# Side-chain edits in a minibinder against dUTP diphosphatase

A lysine projected from one strand of the target, dUTP diphosphatase from Bacillota, and met both a loop and a helix of the 65-residue starting minibinder. Nearby, the binder's strands covered a patch of isoleucines and paired with a target strand.

Target sequence: MRKFEKISFDQFKKDIIDDEMVYNNLEIPKRSTKNSAGYDFRSPISLTVKPGECVKIPTGIKVEMNSDEVLMLYVRSSMGFKYNVRMCNQTGIIDSDYYNNSTNEGHIFIKIQNEGNEEFIVSEGDKICQGIFINFLTVDLEEEIENERVSGIGSTN

Starting binder: MADRTYEVVVRDDNGQFGEDGYSVLLYERRNGRLRLIYDSSDEDYRSLDYDAAERFADELRREYR

Co-folded model of the target and the binder:
């Protein structure tokens, strides 16, 4: 199964805010055209990123995918070209076992940095990044891996 | 003054981004629109334990009454 979902409202309240209208207005990621690879994520909230700042932006979204798939997150071209805004870790890597983890339900966050000299303004509902699903390969003769993911972003060594 | 209200959220960041702690978020609400104006996790990687986060949240609630 490969799909985007909203996180539960209980998780939304914990991570973002207790506001049912904001939650109901959030759209799940969609492609812009039939031939686009990227799914556009939107911000559920407004915020401003000052020159030199790094900020986390919640998406309110979780993703289910197959165990041989990864979701790669990128800034949109306009953010980089027009505002000199980039993702702090260059790309986001969302593993399939992040979905419904016991810590945060698989809630996807991004972190962006404003390297420009102007404020970067995000309005509620604005597209803030794009995600692309990719099949990935592993090395041959790999040692058995017994660790399970039990927590959120950045929890694996 | 009557056009703006403020809300504070304590977010559990344990197990995320290599963090062990909590963050304090300050929202401004104006005309039904919600703007995040402060996130403690964005300030030089400062992680708060729960009691410290709740004390800071209470300070913000008093300041932005």
């Amino acid at each position: 199964m490969r799909k985007f979902e909203k996180i539960s409202f209980d998780q939304f309240k914990k991570d973002i805010i207790d506001d049912e209208m904001v939650y109901n207005n959030l759209e799940i990621p969609k492609r812009s055209t039939k031939n686009s690879a990227g799914y556009d994520f939107r911000s559920p909230i407004s915020l401003t990123v000052k020159p030199g700042e790094c900020v986390k932006i919640p998406t309110g979204i979780k993703v289910e995918m197959n165990s041989d798939e990864v979701l790669m997150l990128y800034v949109r071209s306009s953010m980089g070209f027009k505002y000199n805004v980039r993702m702090c870790n260059q790309t986001g890597i969302i593993d399939s076992d992040y979905y419904n983890n016991s810590t945060n339900e698989g809630h996807i966050f991004i972190k962006i940095q404003n390297e420009g000299n102007e404020e970067f303004i995000v309005s509620e509902g604005d597209k803030i990044c794009q995600g692309i699903f990719i099949n990935f390969l592993t090395v041959d003769l790999e040692e058995e891996i017994e660790n399970e993911r039990v927590s959120g972003i950045g929890s694996t060594n | 003054m009557a056009d703006r209200t403020y809300e504070v959220v304590v977010r559990d960041d344990n197990g995320q981004f290599g963090e062990d702690g909590y963050s304090v978020l300050l929202y401004e609400r104006r005309n039904g629109r919600l703007r995040l104006i402060y996130d403690s996790s964005d300030e030089d990687y400062r992680s708060l334990d729960y009691d410290a986060a709740e004390r800071f949240a209470d300070e913000l609630r008093r300041e932005y009454r």

All structures and binding effects described here were computed, not measured. Each mutant was made from the running best and compared with it. Residues belong to the binder unless marked as the target's.

## The strands at the isoleucine patch

With E to F at position 7, Y to M at position 27 and L to A at position 34, predicted binding went down sharply. All three original residues had rested against target I17, and Y27 had hydrogen-bonded to the target I16 backbone. The mutant could not be placed reliably, so disruption of this patch was only an inference.

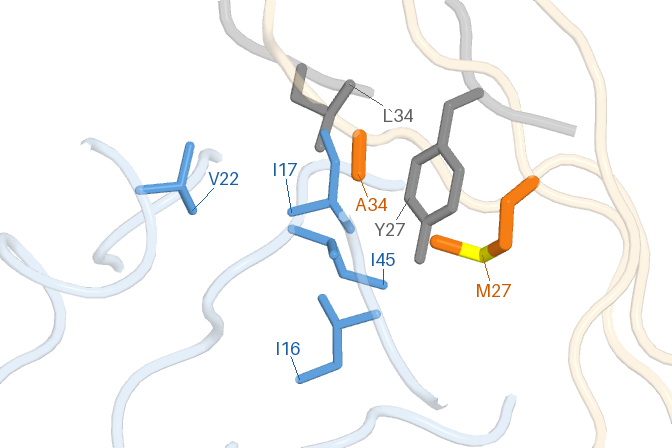
L34A and Y27M near target I16, I17 and I45, with old side chains gray, new ones orange and target residues blue. Only one of the repeated predictions is pictured each time, with dashes for its possible hydrogen bonds; the discussion ignores those that don't recur across predictions.

The binder was next changed by R to L at position 30 and L to P at position 34, and a predicted enhancement followed. P34 kept the contact with target I17 and added target V22, a hydrophobic surface suited to its compact ring. Position 30 had no stable contact before or after, although neither edit was isolated. Both were carried forward.

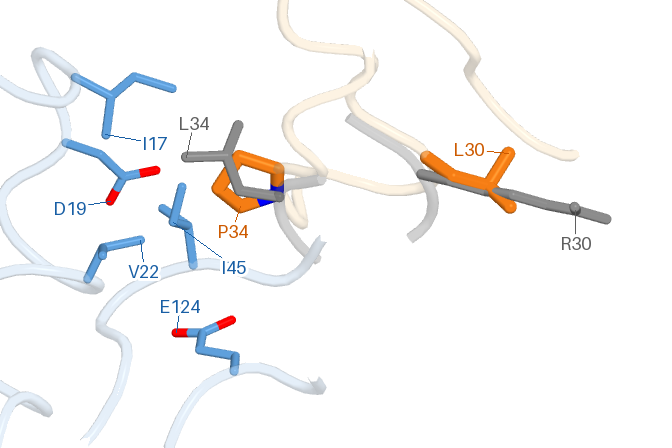
L34P and R30L with target I17, V22 and I45.

For E to D at position 7 and R to T at position 35, the prediction was stronger binding. D7 still lay against target I17, while T35 stayed on target S46 without the arginine's hydrogen bond to target T48. Threonine favors strands and may have steadied this one. Elsewhere, Q16 regained a hydrogen bond to target N104. This mutant became the running best.

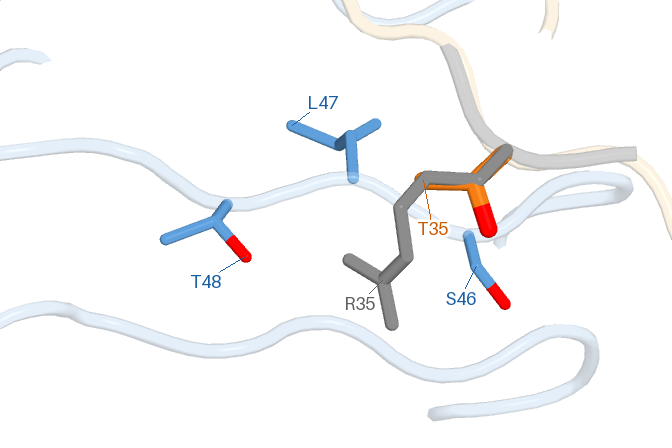
R35T beside target S46, L47 and T48.

## The loop and the pairing strand

The change of V to I at position 9 and G to D at position 15 was roughly neutral for modelled binding. I9 reached target I17, and the new aspartate exchanged a backbone hydrogen bond to target G152 for a salt bridge with target K56. Hydrogen bonds lost by Q16 and S41 may have offset these gains. Neither edit was kept.

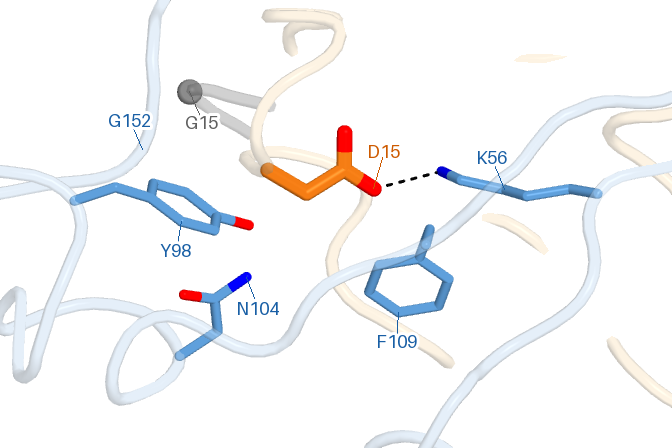
G15D near target K56, F109 and G152, with the old binder overlaid on the new pose.

The computed effect of N to K at position 14 and R to F at position 33 was detrimental. Position 14 still only grazed target T103, while uncharged F33 lost the salt bridge to target E124. Q16 also lost its hydrogen bond to target N104, leaving the cause unresolved.

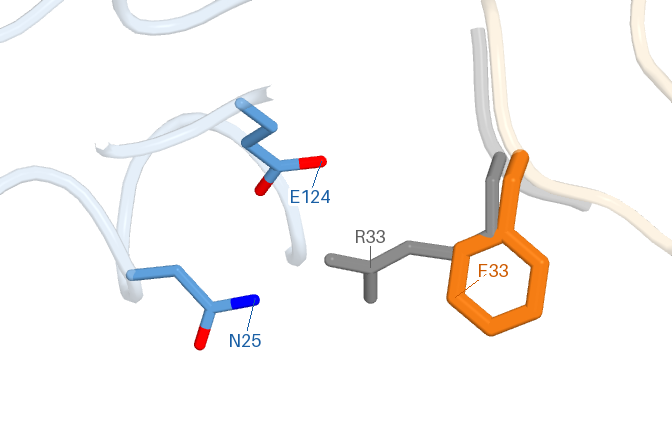
R33F with target N25 and E124.

For P to F at position 34 and L to I at position 36, the predicted outcome was a large loss of affinity. Both positions kept their partners, so the contacts explained little. F34 additionally met target D19, and R33 parted from target E124, perhaps because the bulky ring displaced the strand.

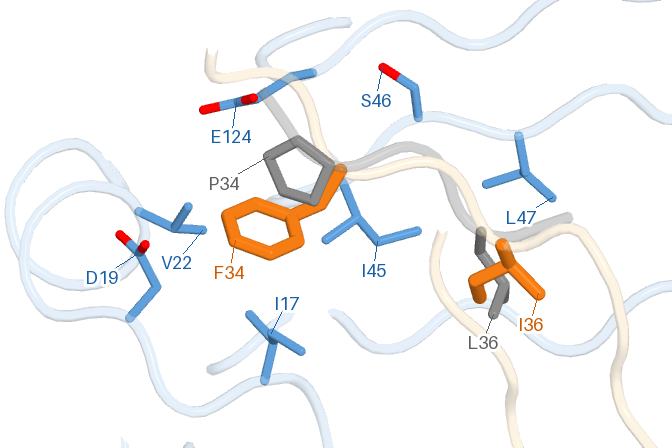
P34F and L36I among target I17, D19, V22, I45 and S46.

With F to S at position 17 and L to I at position 36, predicted binding fell steeply. F17 had lain against target K56 and F109, whereas the small, polar serine made no lasting contact. I36 kept its strand pairing and added target L47. Losing the ring was a plausible cause, but the isoleucine, shared with the previous mutant, could not be excluded.

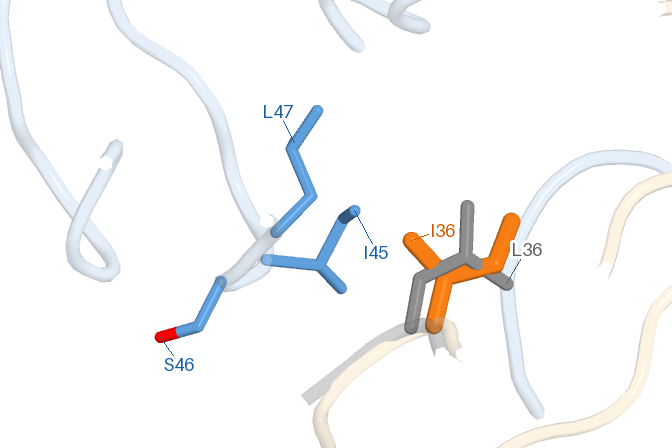
L36I beside target I45, S46 and L47.

The edits Y to V at position 27 and L to Y at position 36 brought a predicted impairment. V27 touched target I17 but gave up target I16 and I45. Y36 took over the hydrogen bond to the target I16 backbone, suggesting that this bond alone could not replace the original packing.

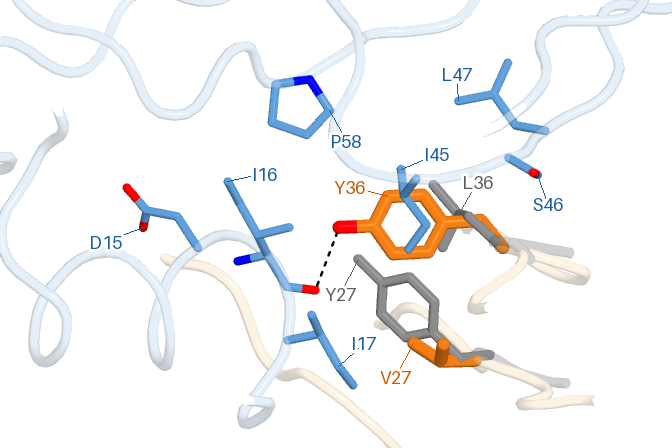
L36Y and Y27V with target I16, I17, I45 and P58.

## The loop and the acidic rim

For D to I at position 7 and Q to S at position 16, the prediction was much weaker binding. Position 7 remained on target I17. Q16 had hydrogen-bonded to target N104 and leaned on target G152, but serine only brushed them and was probably too short.

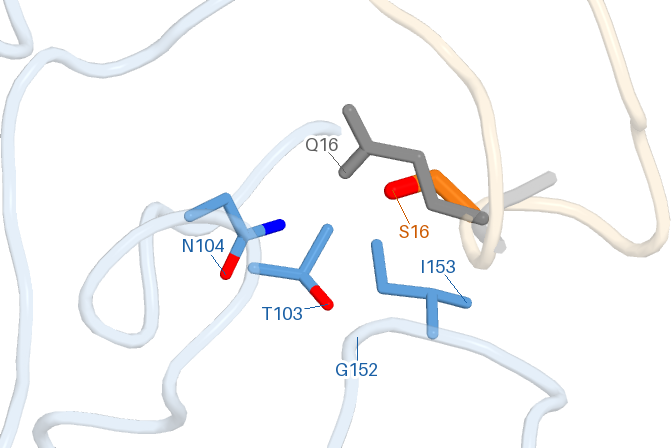
Q16S near target T103, N104 and G152.

Changing R to Y at position 11 and P to F at position 34 badly hurt modelled binding. R11 had contacted the acidic target D15, despite sitting near the positive target K56, and P34 had covered target I17 and V22. No dependable complex emerged to explain the loss, although it again accompanied an aromatic residue at position 34.

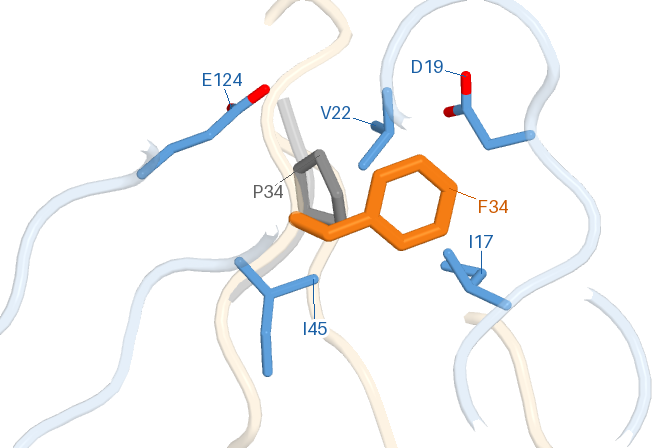
P34F near target I17, D19 and V22, with the mutant overlaid on the earlier design's pose.

The computed effect of G to S at position 15 and Q to R at position 16 was about neutral. S15 lost the backbone hydrogen bond to target G152. R16 still reached target N104 and formed a salt bridge with target D15, possibly in compensation. The running best was unchanged.

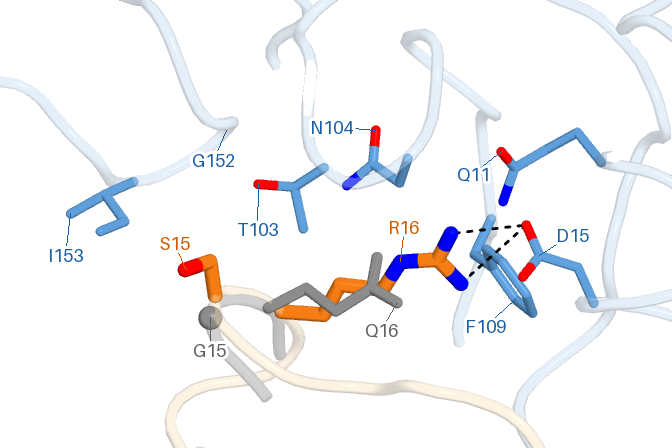
Q16R and G15S with target D15, N104 and G152.

For Q to S at position 16, R to E at position 29 and G to K at position 32, a large loss of affinity was predicted. Serine again scarcely reached target N104. E29 replaced a salt bridge to target D19 with a presumably repulsive pairing of acids, while K32 hardly engaged that aspartate.

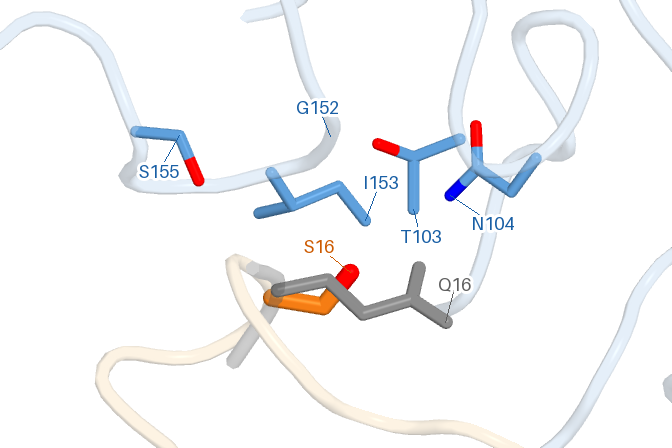
Q16S beside target T103, N104 and I153.

With G to D at position 15, Q to Y at position 16 and F to Y at position 17, predicted binding went down. The aspartate paired with target K14, and Y16 hydrogen-bonded to target D15 and H107. However, Y17 lost the close packing on target K56 and F109, which may have outweighed the new polar contacts.

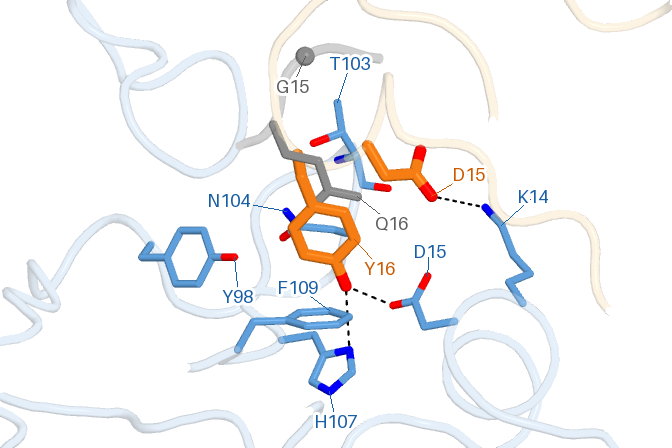
Q16Y and G15D among target K14, D15, N104 and H107.

After R to D at position 11 and P to W at position 34, modelled binding was severely impaired. The mutant had no trustworthy placement. An acid near target D15 and an oversized ring at target I17 and V22 were both possible causes.

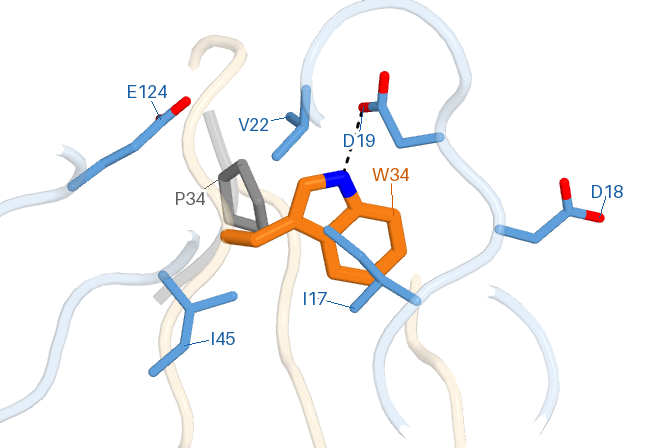
P34W with target I17, D19 and V22.

## The helices and the interface margins

For N to A at position 14, S to Q at position 41 and D to A at position 42, the prediction was stronger binding. Positions 41 and 42 gave up their polar bonds to target K56, which formed a salt bridge with D13 instead. A42 settled against target E53, where a neutral methyl group may fit better than an acid. A14 remained peripheral, while Q16 moved from target N104 to target Y98 and F109. All three edits entered the running best, their separate contributions unknown.

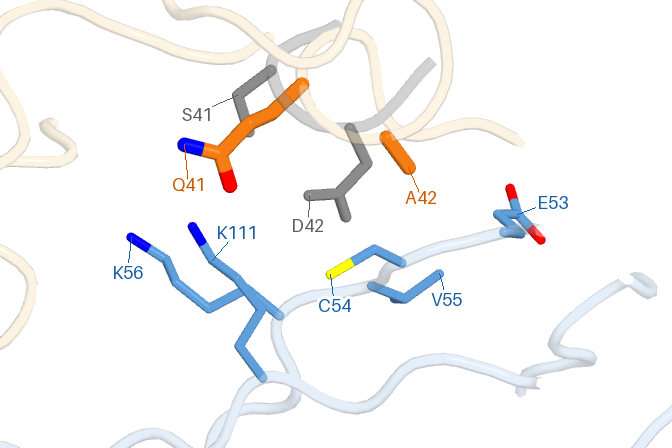
D42A and S41Q near target E53, K56 and K111.

Changing D to A at position 13 and A to G at position 42 hurt predicted binding. A13 could not form the salt bridge to target K56, and G42 lacked the methyl group that had met target E53. Either loss, or glycine's tendency to loosen helices, could have been responsible.

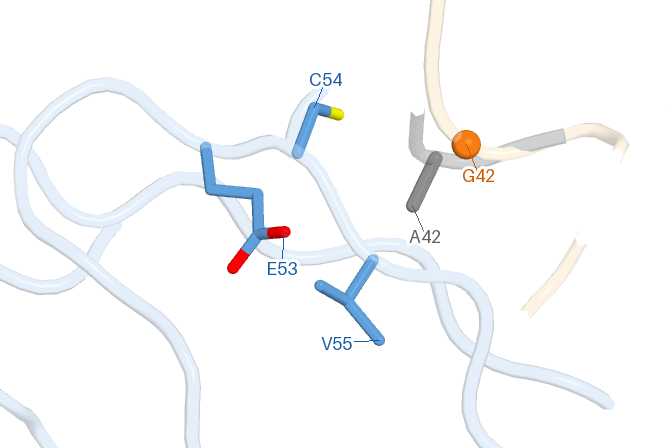
A42G beside target E53, C54 and V55.

The computed effect of D to S at position 12, P to L at position 34 and F to L at position 56 was essentially neutral. L34 covered target I17, V22 and I45, suggesting that proline was not essential. Positions 12 and 56 made little or no contact either way. These edits were not retained.

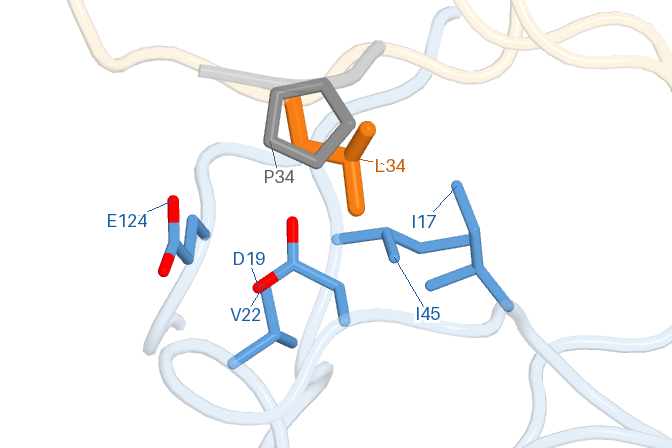
P34L with target I17, V22 and I45.

For R to K at position 33 and F to L at position 56, predicted affinity was little changed. K33 lost the salt bridge to target E124, which therefore appeared dispensable, and L56 had no persistent target contact. The running best stood.

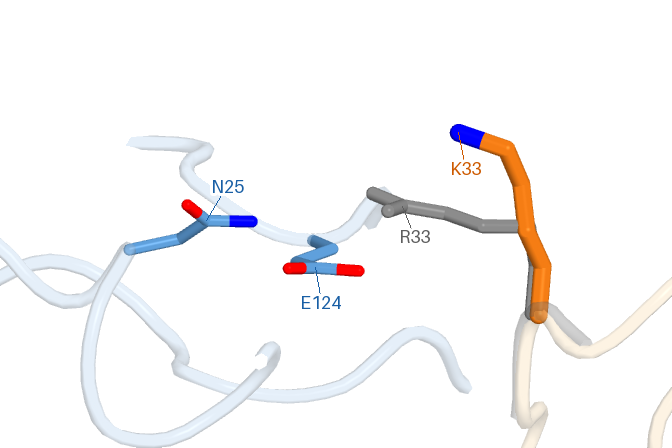
R33K with target N25 and E124.

## What the target wants from a binder

The best design overall carried E7D, N14A, R30L, L34P, R35T, S41Q and D42A. It was predicted to bind far better than the start, through a confidently modelled interface.

Final binder: MADRTYDVVVRDDAGQFGEDGYSVLLYERLNGRPTLIYDSQAEDYRSLDYDAAERFADELRREYR

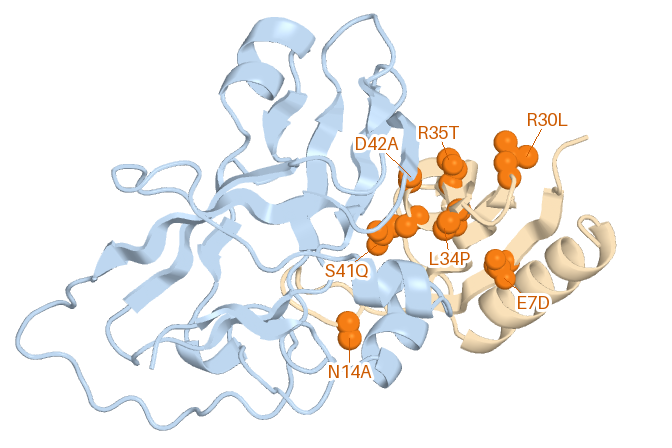
The final complex, with the target pale blue, the binder pale orange and side chains that differ from the start as orange spheres.

On the strands, the predictions favored tyrosine at position 27 against target I16, I17 and I45, proline or leucine at position 34 on target I17 and V22, and leucine at position 36, its backbone paired with target S46. In the loop, they favored phenylalanine at position 17 against target K56 and F109, and a long polar side chain at position 16. Favored charges were arginines at positions 11 and 29, near target D15 and D19, and an acid at position 13 for target K56, alongside a neutral alanine at position 42.

Because edits always came in groups, the cautions remained inferences. The predictions argued against aromatic residues at position 34, isoleucine at position 36, smaller residues at position 27, serine at positions 16 or 17, and acids at positions 11 or 29.